# An antibody Fv against a helix-turn-helix protein

The starting design is an antibody Fv whose loops sit across a helix and a neighboring strand region of a helix-turn-helix protein from Streptomycetaceae.

Target: MTLSTAPPPIVGPPTLTAEEKLRLYTPEEVFELKLLRWSPRTLLDQAYAKKIPHTKSGGRICFRLDHIWAIQQAGDVNPATRGRRTRAAA

Starting design: VH: QVQLVQSGAEVKKPGSSVKVSCKASGGASFSDVFHWVRQAPGQGLEWMGEILLRINAADYNQRFKGRVTITADESTSTAYMELSSLRSEDTAVYYCARQTEIDNYYFLDIWGQGTLVTVSS VL: DIVMTQTPLSLSVTPGQPASISCRSSQSLKQSNGGYSLHWYLQKPGQSPQLLIYEASNRLSGVPDRFSGSGSGTDFTLKISRVEAEDVGVYYCMQQAEDPNTFGQGTKLEIK

Modelled complex:
Amino acid sequence: MTLSTAPPPIVGPPTLTAEEKLRLYTPEEVFELKLLRWSPRTLLDQAYAKKIPHTKSGGRICFRLDHIWAIQQAGDVNPATRGRRTRAAA
Amino acid sequence: QVQLVQSGAEVKKPGSSVKVSCKASGGASFSDVFHWVRQAPGQGLEWMGEILLRINAADYNQRFKGRVTITADESTSTAYMELSSLRSEDTAVYYCARQTEIDNYYFLDIWGQGTLVTVSS
Amino acid sequence: DIVMTQTPLSLSVTPGQPASISCRSSQSLKQSNGGYSLHWYLQKPGQSPQLLIYEASNRLSGVPDRFSGSGSGTDFTLKISRVEAEDVGVYYCMQQAEDPNTFGQGTKLEIK
Repeated sequence: MTLSTAPPPIVGPPTLTAEEKLRLYTPEEVFELKLLRWSPRTLLDQAYAKKIPHTKSGGRICFRLDHIWAIQQAGDVNPATRGRRTRAAA
Repeated sequence: QVQLVQSGAEVKKPGSSVKVSCKASGGASFSDVFHWVRQAPGQGLEWMGEILLRINAADYNQRFKGRVTITADESTSTAYMELSSLRSEDTAVYYCARQTEIDNYYFLDIWGQGTLVTVSS
Repeated sequence: DIVMTQTPLSLSVTPGQPASISCRSSQSLKQSNGGYSLHWYLQKPGQSPQLLIYEASNRLSGVPDRFSGSGSGTDFTLKISRVEAEDVGVYYCMQQAEDPNTFGQGTKLEIK
């Protein structure tokens, strides 16, 4: 007898509405909304160093929710000293 | 008052390299992003790339296909642009410019005086 | 690459008369924050470019109010209500909406 009539836990990125998929967050918004625990400066530095997924347009670093979710899933020990490999991400 | 002072004019042979400096003074933050833009004689402006000074991290216009290298020295508030494998078409005035932000809008507000690089045989 | 097309490429204006410069982008510059990252520069003879208008319509502090910018999407306009001798030079639009940043080809303004 298969056990579950309940849906399995969601293990992938959350399902996004069309509007949520299009929204861009600045490093300041990410911090103010507590979407990540990193400072705006750390987010900017990590993006410019190409260590995290992001979108850049005219010098403006921004994040979609799927970028933020990916950063959360990667796991962090310390935002100021994040030791993730420098593989091309994004 | 922020100023960007660039190195002097240079004359180069085809196939060589040139490295232009841009020193920020007058309260520029090393957290600033700096851009390089060139202008061939009698022609318009062409964006070459940008750098976040604090961490020496640059992005490039792909048109230059690895011929351009942009670096920074935080301790001296100086950005550098090196263009290799020079051709006569690279004869231009090379500008650095500081990016600033108002209300989360970004733009280039302060420009250096420009550095003429002449490439001739 | 986003192509920025300026018209006219050259403009001769009697002092005190208005001038209008058009800039058209090959695709919409509208960003999710409602901005365009479209800027206007003046390069006076022998000088570096100087910023006049940022985000299509905002005058930089110190720019005379005879300069105004407008537009949205793909079509942007710089207007000078009363041209003065100091306005001589080449005007450029620039987009920072999408890499690589690109400029229009320039509009040379002369006094007649």

Numbering is sequential along each chain, and binder residues are marked heavy or light. On the target helix, heavy V33, L52 and A57 surround target Y48, while heavy R54 pairs with target D45. Heavy E50 and light D99 form salt bridges with target K56, as heavy D59 does with target K50. The light loops and CDR-H3 meet target S57 through R60.

All structures and outcomes here come from computed predictions, not measurements. Each variant is compared with its parent sequence, the best design up to that point.

## 1. Light N33D/Q96M

Should we expect light N33D/Q96M to leave binding intact, or change it? Change it, for the worse, the prediction says.

In the parent sequence, light N33 rests against target R60, and light Q96 shares a backbone hydrogen bond with target G58. An aspartate near arginine looks attractive, but the variant cannot be placed reliably, so the loss goes unexplained.

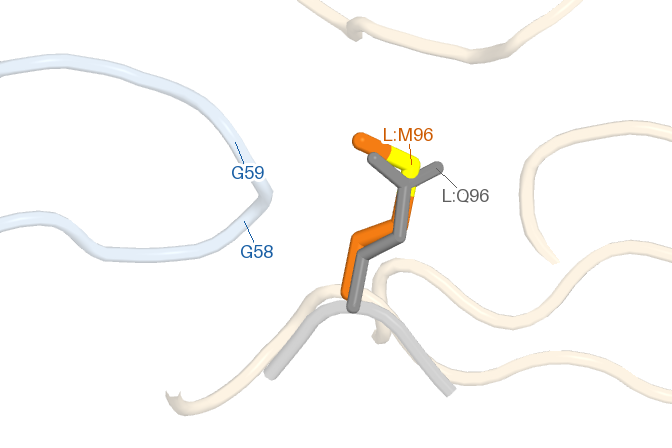
Light Q96M beside target G58 and G59, with the old side chain gray, the new one orange and target residues blue. Each close-up shows one of several predicted models, with close polar atoms joined by dashes; the text goes by what most predictions agree on, which may be fewer bonds.

## 2. Heavy R54Q/A58E

Would heavy R54Q/A58E outcompete the parent sequence? No, it is predicted to lose.

Heavy R54 lies near the like-charged target R41 but forms a salt bridge with target D45, which glutamine cannot do. Heavy A58 holds target K50 through its backbone. Losing the bridge may be the cost, though the new pose is uncertain and either mutation could be responsible.

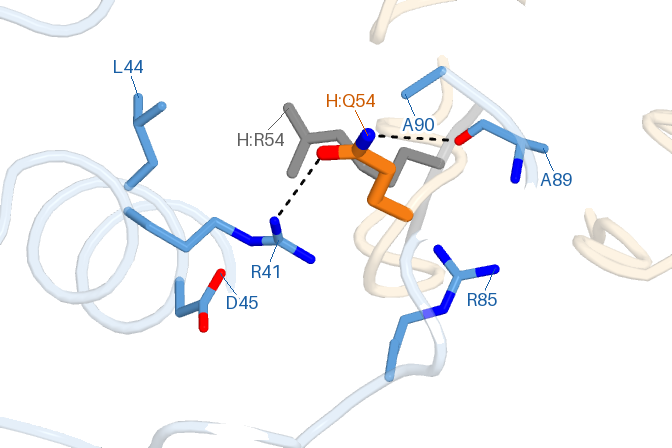
Heavy R54Q with target residues including R41, L44 and D45.

## 3. Heavy R54E/D59K

Could heavy R54E/D59K boost affinity? No, it likely reduces binding, as modelled.

Both mutations reverse a charge in a salt bridge. No dependable pose emerges, but in the old arrangement heavy E54 would face target D45 and heavy K59 would face target K50, suggesting repulsion at both sites.

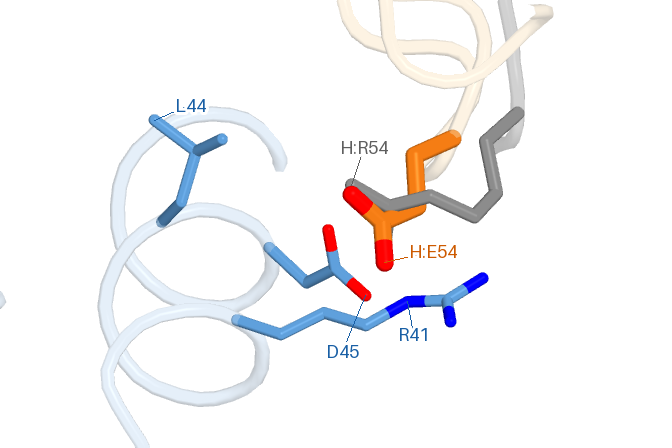
Heavy R54E, laid onto the parent's pose, with target R41, L44 and D45.

## 4. Heavy Q99A/light A97D

Does heavy Q99A/light A97D strengthen binding? No, predicted binding gets weaker.

Heavy Q99 only grazes target G59, and the backbone of light A97 hydrogen-bonds to target S57. A charge may be costly to bury at so close an approach, but the variant's placement is too uncertain to tell.

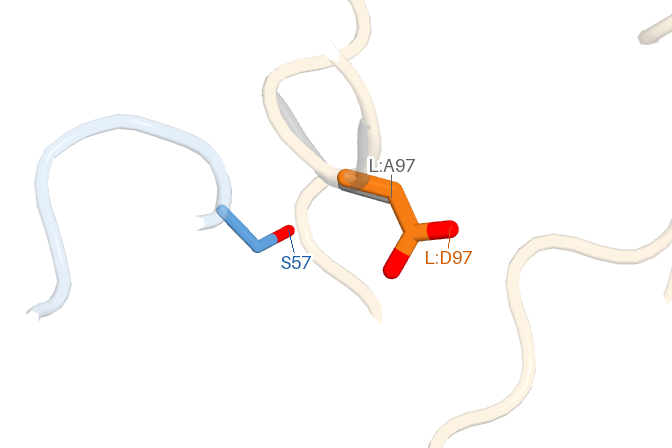
Light A97D, laid onto the parent's pose, with target S57.

## 5. Heavy E50D/light E98F

Does heavy E50D/light E98F give the target a stronger partner? No, a roughly equivalent one is predicted, so the parent sequence stays.

The shorter heavy D50 still reaches target K56, and light position 98 makes no lasting contact either way. Target K56 trades its salt bridge with light D99 for one with heavy D59, suggesting that nearby acids can cover for each other.

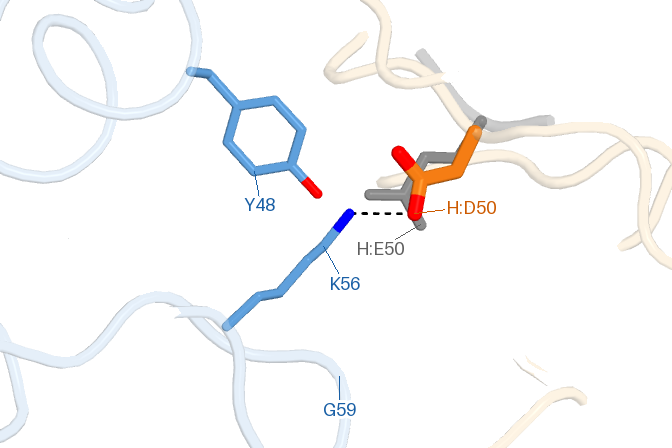
Heavy E50D with target Y48, K56 and G59.

## 6. Heavy A57G/light D99E

Should we expect heavy A57G/light D99E to change binding? Yes, predicted binding improves, and both mutations are carried forward.

Light E99 keeps the salt bridge to target K56 and, being longer, also lies against it. Heavy D59 now pairs with that lysine too, while heavy G57 gives up most contact with target Y48. Better enclosure of the lysine may explain the gain, but neither mutation is tested alone.

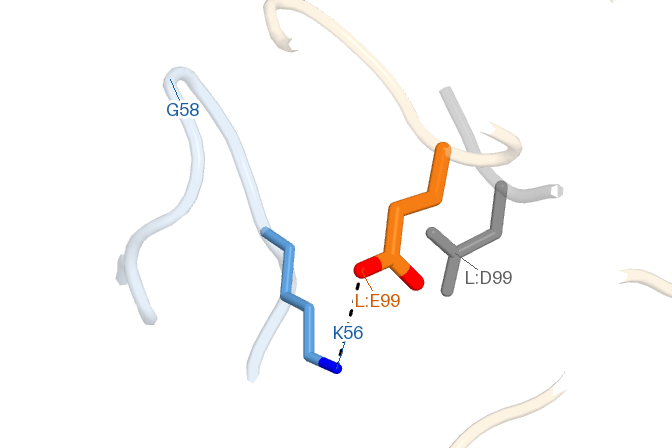
Light D99E with target K56 and G58.

## 7. Heavy E50F/light Q96L

Would heavy E50F/light Q96L outcompete the parent sequence? No, it is predicted to lose by a wide margin.

Heavy E50 hydrogen-bonds to target Y48 and pairs with target K56, and phenylalanine can do neither. Light Q96 bonds to target G58 and G59 through its backbone, which leucine could in principle preserve. That points toward the missing acid, although there is no reliable pose to check.

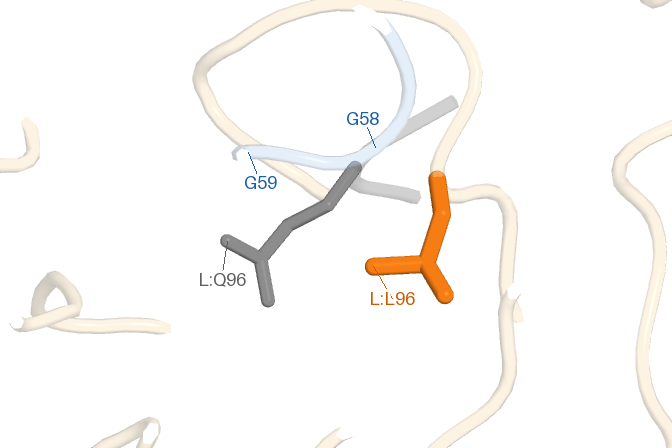
Light Q96L with target G58 and G59.

## 8. Heavy G57I/light S32A

Could heavy G57I/light S32A raise affinity? No, computed binding falls.

Heavy I57 gains contact with target Y48 and A49, and light A32 with target L24. However, heavy A58 loses its hydrogen bond to target K50, and heavy R54 and I55 lose some packing against the helix. The bulky isoleucine may be displacing CDR-H2.

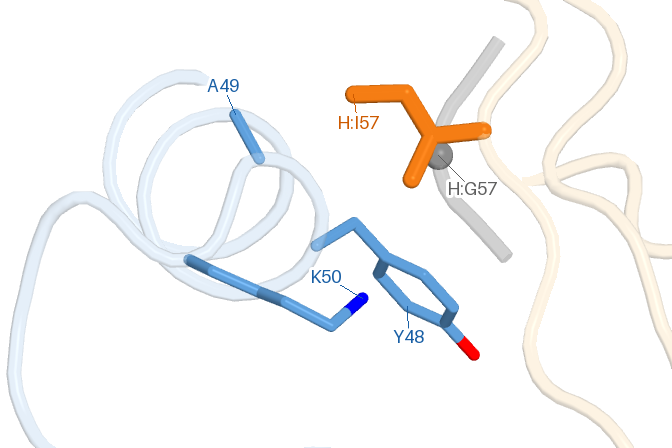
Heavy G57I with target Y48, A49 and K50.

## 9. Heavy V33I/light Q31L

Does heavy V33I/light Q31L strengthen binding? Yes, in the prediction it does, and this becomes the parent sequence.

Heavy V33 only brushes target Y48 in the parent, whereas isoleucine settles against it. Light L31 exchanges a hydrogen bond to target S57 for contact with target G58, and heavy L52 regains contact with target L44. Closer nonpolar packing plausibly explains the pair's benefit.

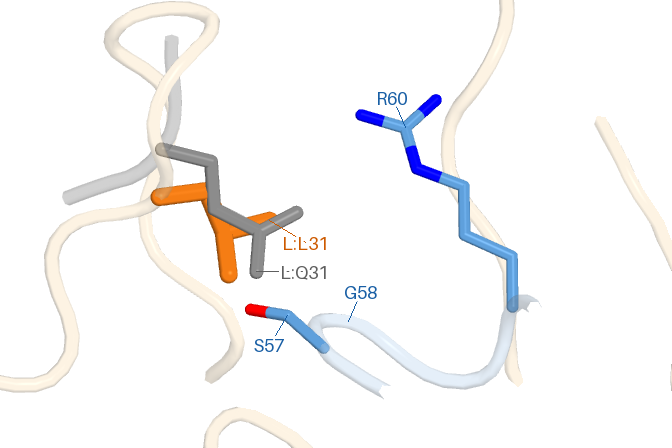
Light Q31L with target S57, G58 and R60.

## 10. Heavy I33Y/light L31Y

Is heavy I33Y/light L31Y a stronger partner for the target? No, it is predicted to be a far weaker one.

Heavy I33 and light L31 already touch target Y48 and G58, respectively. Tyrosine rings may overfill one or both spaces, though the variant has no trustworthy placement to confirm this.

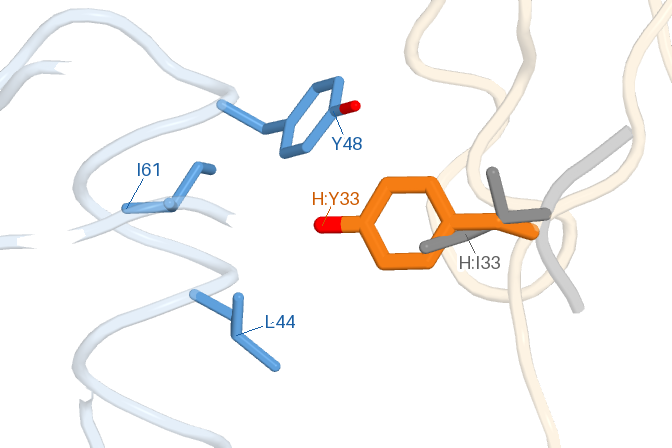
Heavy I33Y with target L44, Y48 and I61.

## 11. Heavy E50Q/R54N

Should we expect heavy E50Q/R54N to leave binding intact? No, predicted binding becomes much worse.

Neutral amides cannot keep the salt bridges from heavy E50 to target K56 and from heavy R54 to target D45. The new pose is unresolved, but the result suggests that polarity cannot replace charge at one or both positions.

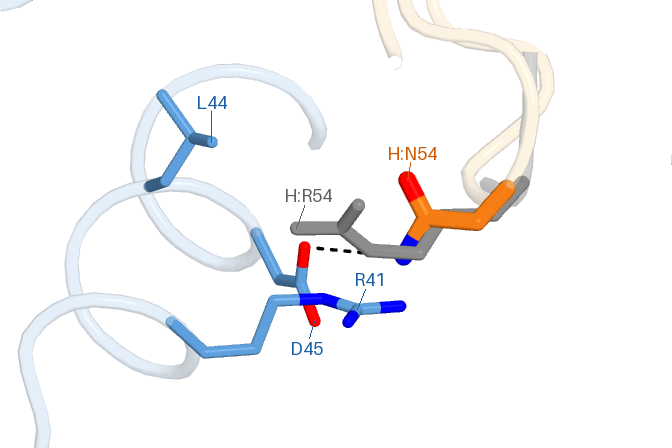
Heavy R54N with target R41, L44 and D45.

## 12. Heavy S31D/light S32Q

Would heavy S31D/light S32Q outcompete the parent sequence? Yes, it is expected to, and both mutations are kept.

Light S32 scarcely reaches target L24. Glutamine spans the gap, lying against target R23 and L24 and hydrogen-bonding to the latter's backbone. Heavy position 31 has no steady contact before or after, so the visible gain is on the light chain, though the aspartate may contribute indirectly.

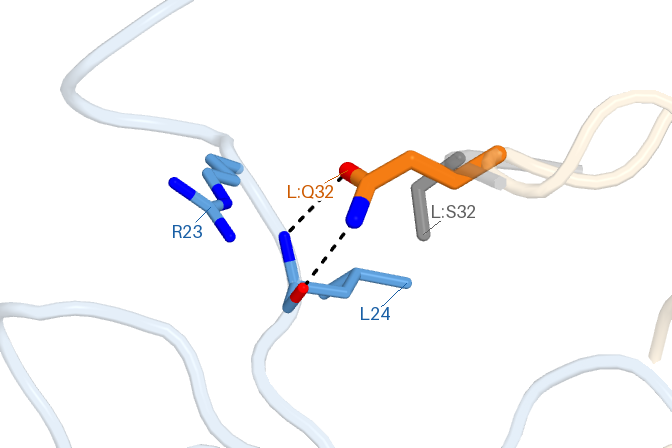
Light S32Q with target R23 and L24.

## 13. Heavy I55V/light A97L

Could heavy I55V/light A97L boost affinity? Yes, modelled binding improves, making this the new parent sequence.

Heavy V55 stays against target D45 and Y48 but releases target A49. Light L97 turns a glancing contact into a backbone hydrogen bond with target G58. Heavy R54 and light Q96 gain packing while light L31 loses it, so the benefit may come from the loops resettling.

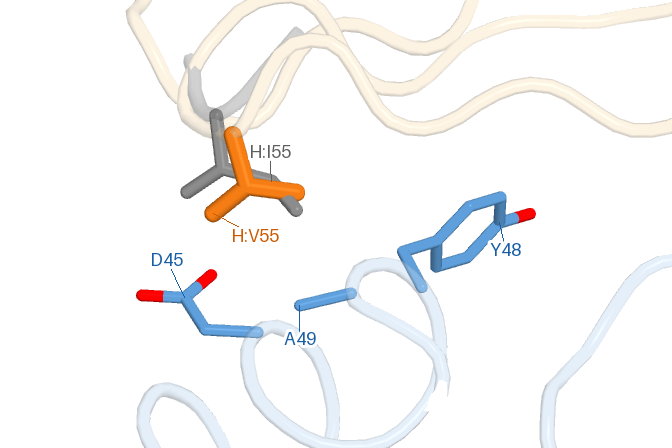
Heavy I55V with target D45, Y48 and A49.

## 14. Heavy D31N/Y106W

Does heavy D31N/Y106W strengthen binding? No, it is predicted to weaken it.

Heavy W106 still covers target G59 and R60 but lacks the tyrosine's hydrogen bond to that arginine. This is a plausible cause, although removing the charge at heavy position 31 could matter even without direct contact.

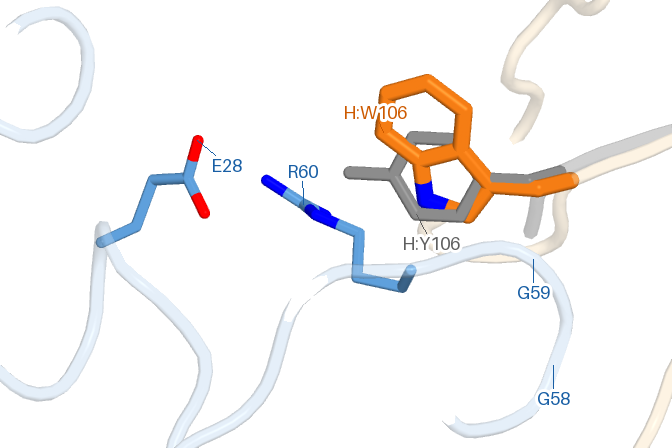
Heavy Y106W with target E28, G58, G59 and R60.

## 15. Heavy R54N/G57P

Does heavy R54N/G57P give the target a stronger partner? No, a much weaker one, by prediction.

Heavy N54 hydrogen-bonds to target R41 but forfeits the salt bridge to target D45. Heavy P57 engages target K50, while heavy E50 loses its packing against target Y48. The new contacts apparently fail to repay these losses, and proline may also constrain the loop.

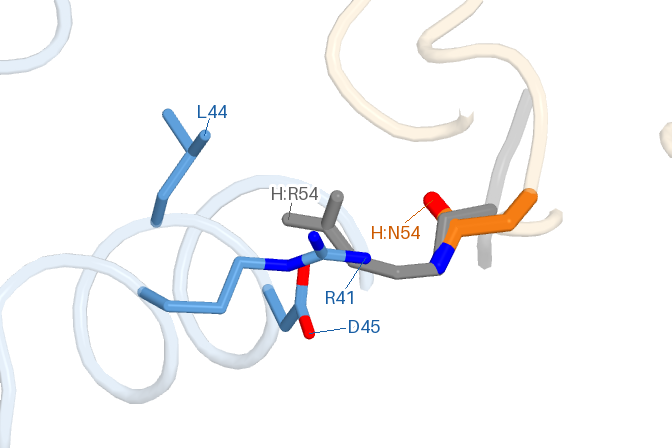
Heavy R54N with target R41, L44 and D45.

## What the target wants from a binder

The best design is variant 13, carrying heavy S31D/V33I/I55V/A57G and light Q31L/S32Q/A97L/D99E. It is predicted to bind far better than the start, with moderate confidence in the modelled interface.

Final design: VH: QVQLVQSGAEVKKPGSSVKVSCKASGGASFDDIFHWVRQAPGQGLEWMGEILLRVNGADYNQRFKGRVTITADESTSTAYMELSSLRSEDTAVYYCARQTEIDNYYFLDIWGQGTLVTVSS VL: DIVMTQTPLSLSVTPGQPASISCRSSQSLKLQNGGYSLHWYLQKPGQSPQLLIYEASNRLSGVPDRFSGSGSGTDFTLKISRVEAEDVGVYYCMQQLEEPNTFGQGTKLEIK

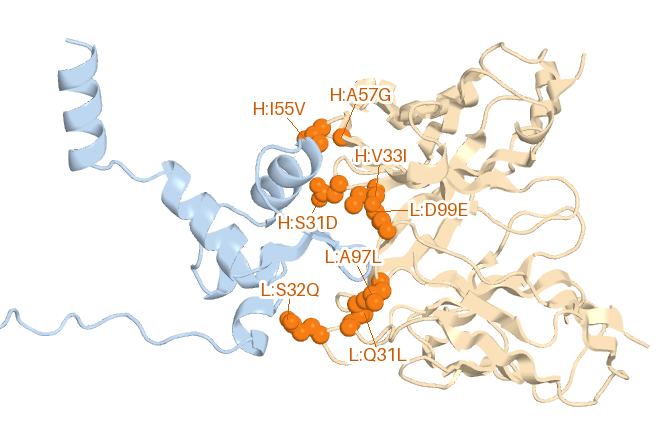
The final complex, with the target pale blue, the binder pale orange and side chains that differ from the start as orange spheres.

Because mutations come in pairs, preferences at single positions are inferences. The predictions favor complementary charges: acids at heavy 50, heavy 59 and light 99 around target K56 and K50, and heavy R54 opposite target D45. Around target Y48, they favor medium-sized aliphatic side chains at heavy 33, 52 and 55, with a very small residue at heavy 57.

Along target G58 to R60, they favor backbone hydrogen bonds from light Q96 and L97, together with tyrosine at heavy 106. A long polar side chain at light 32 extends the interface to target R23 and L24.

They disfavor neutralizing or reversing the salt bridges, placing aromatic rings at heavy 33, heavy 50 or light 31, and putting a bulky or rigid residue at heavy 57.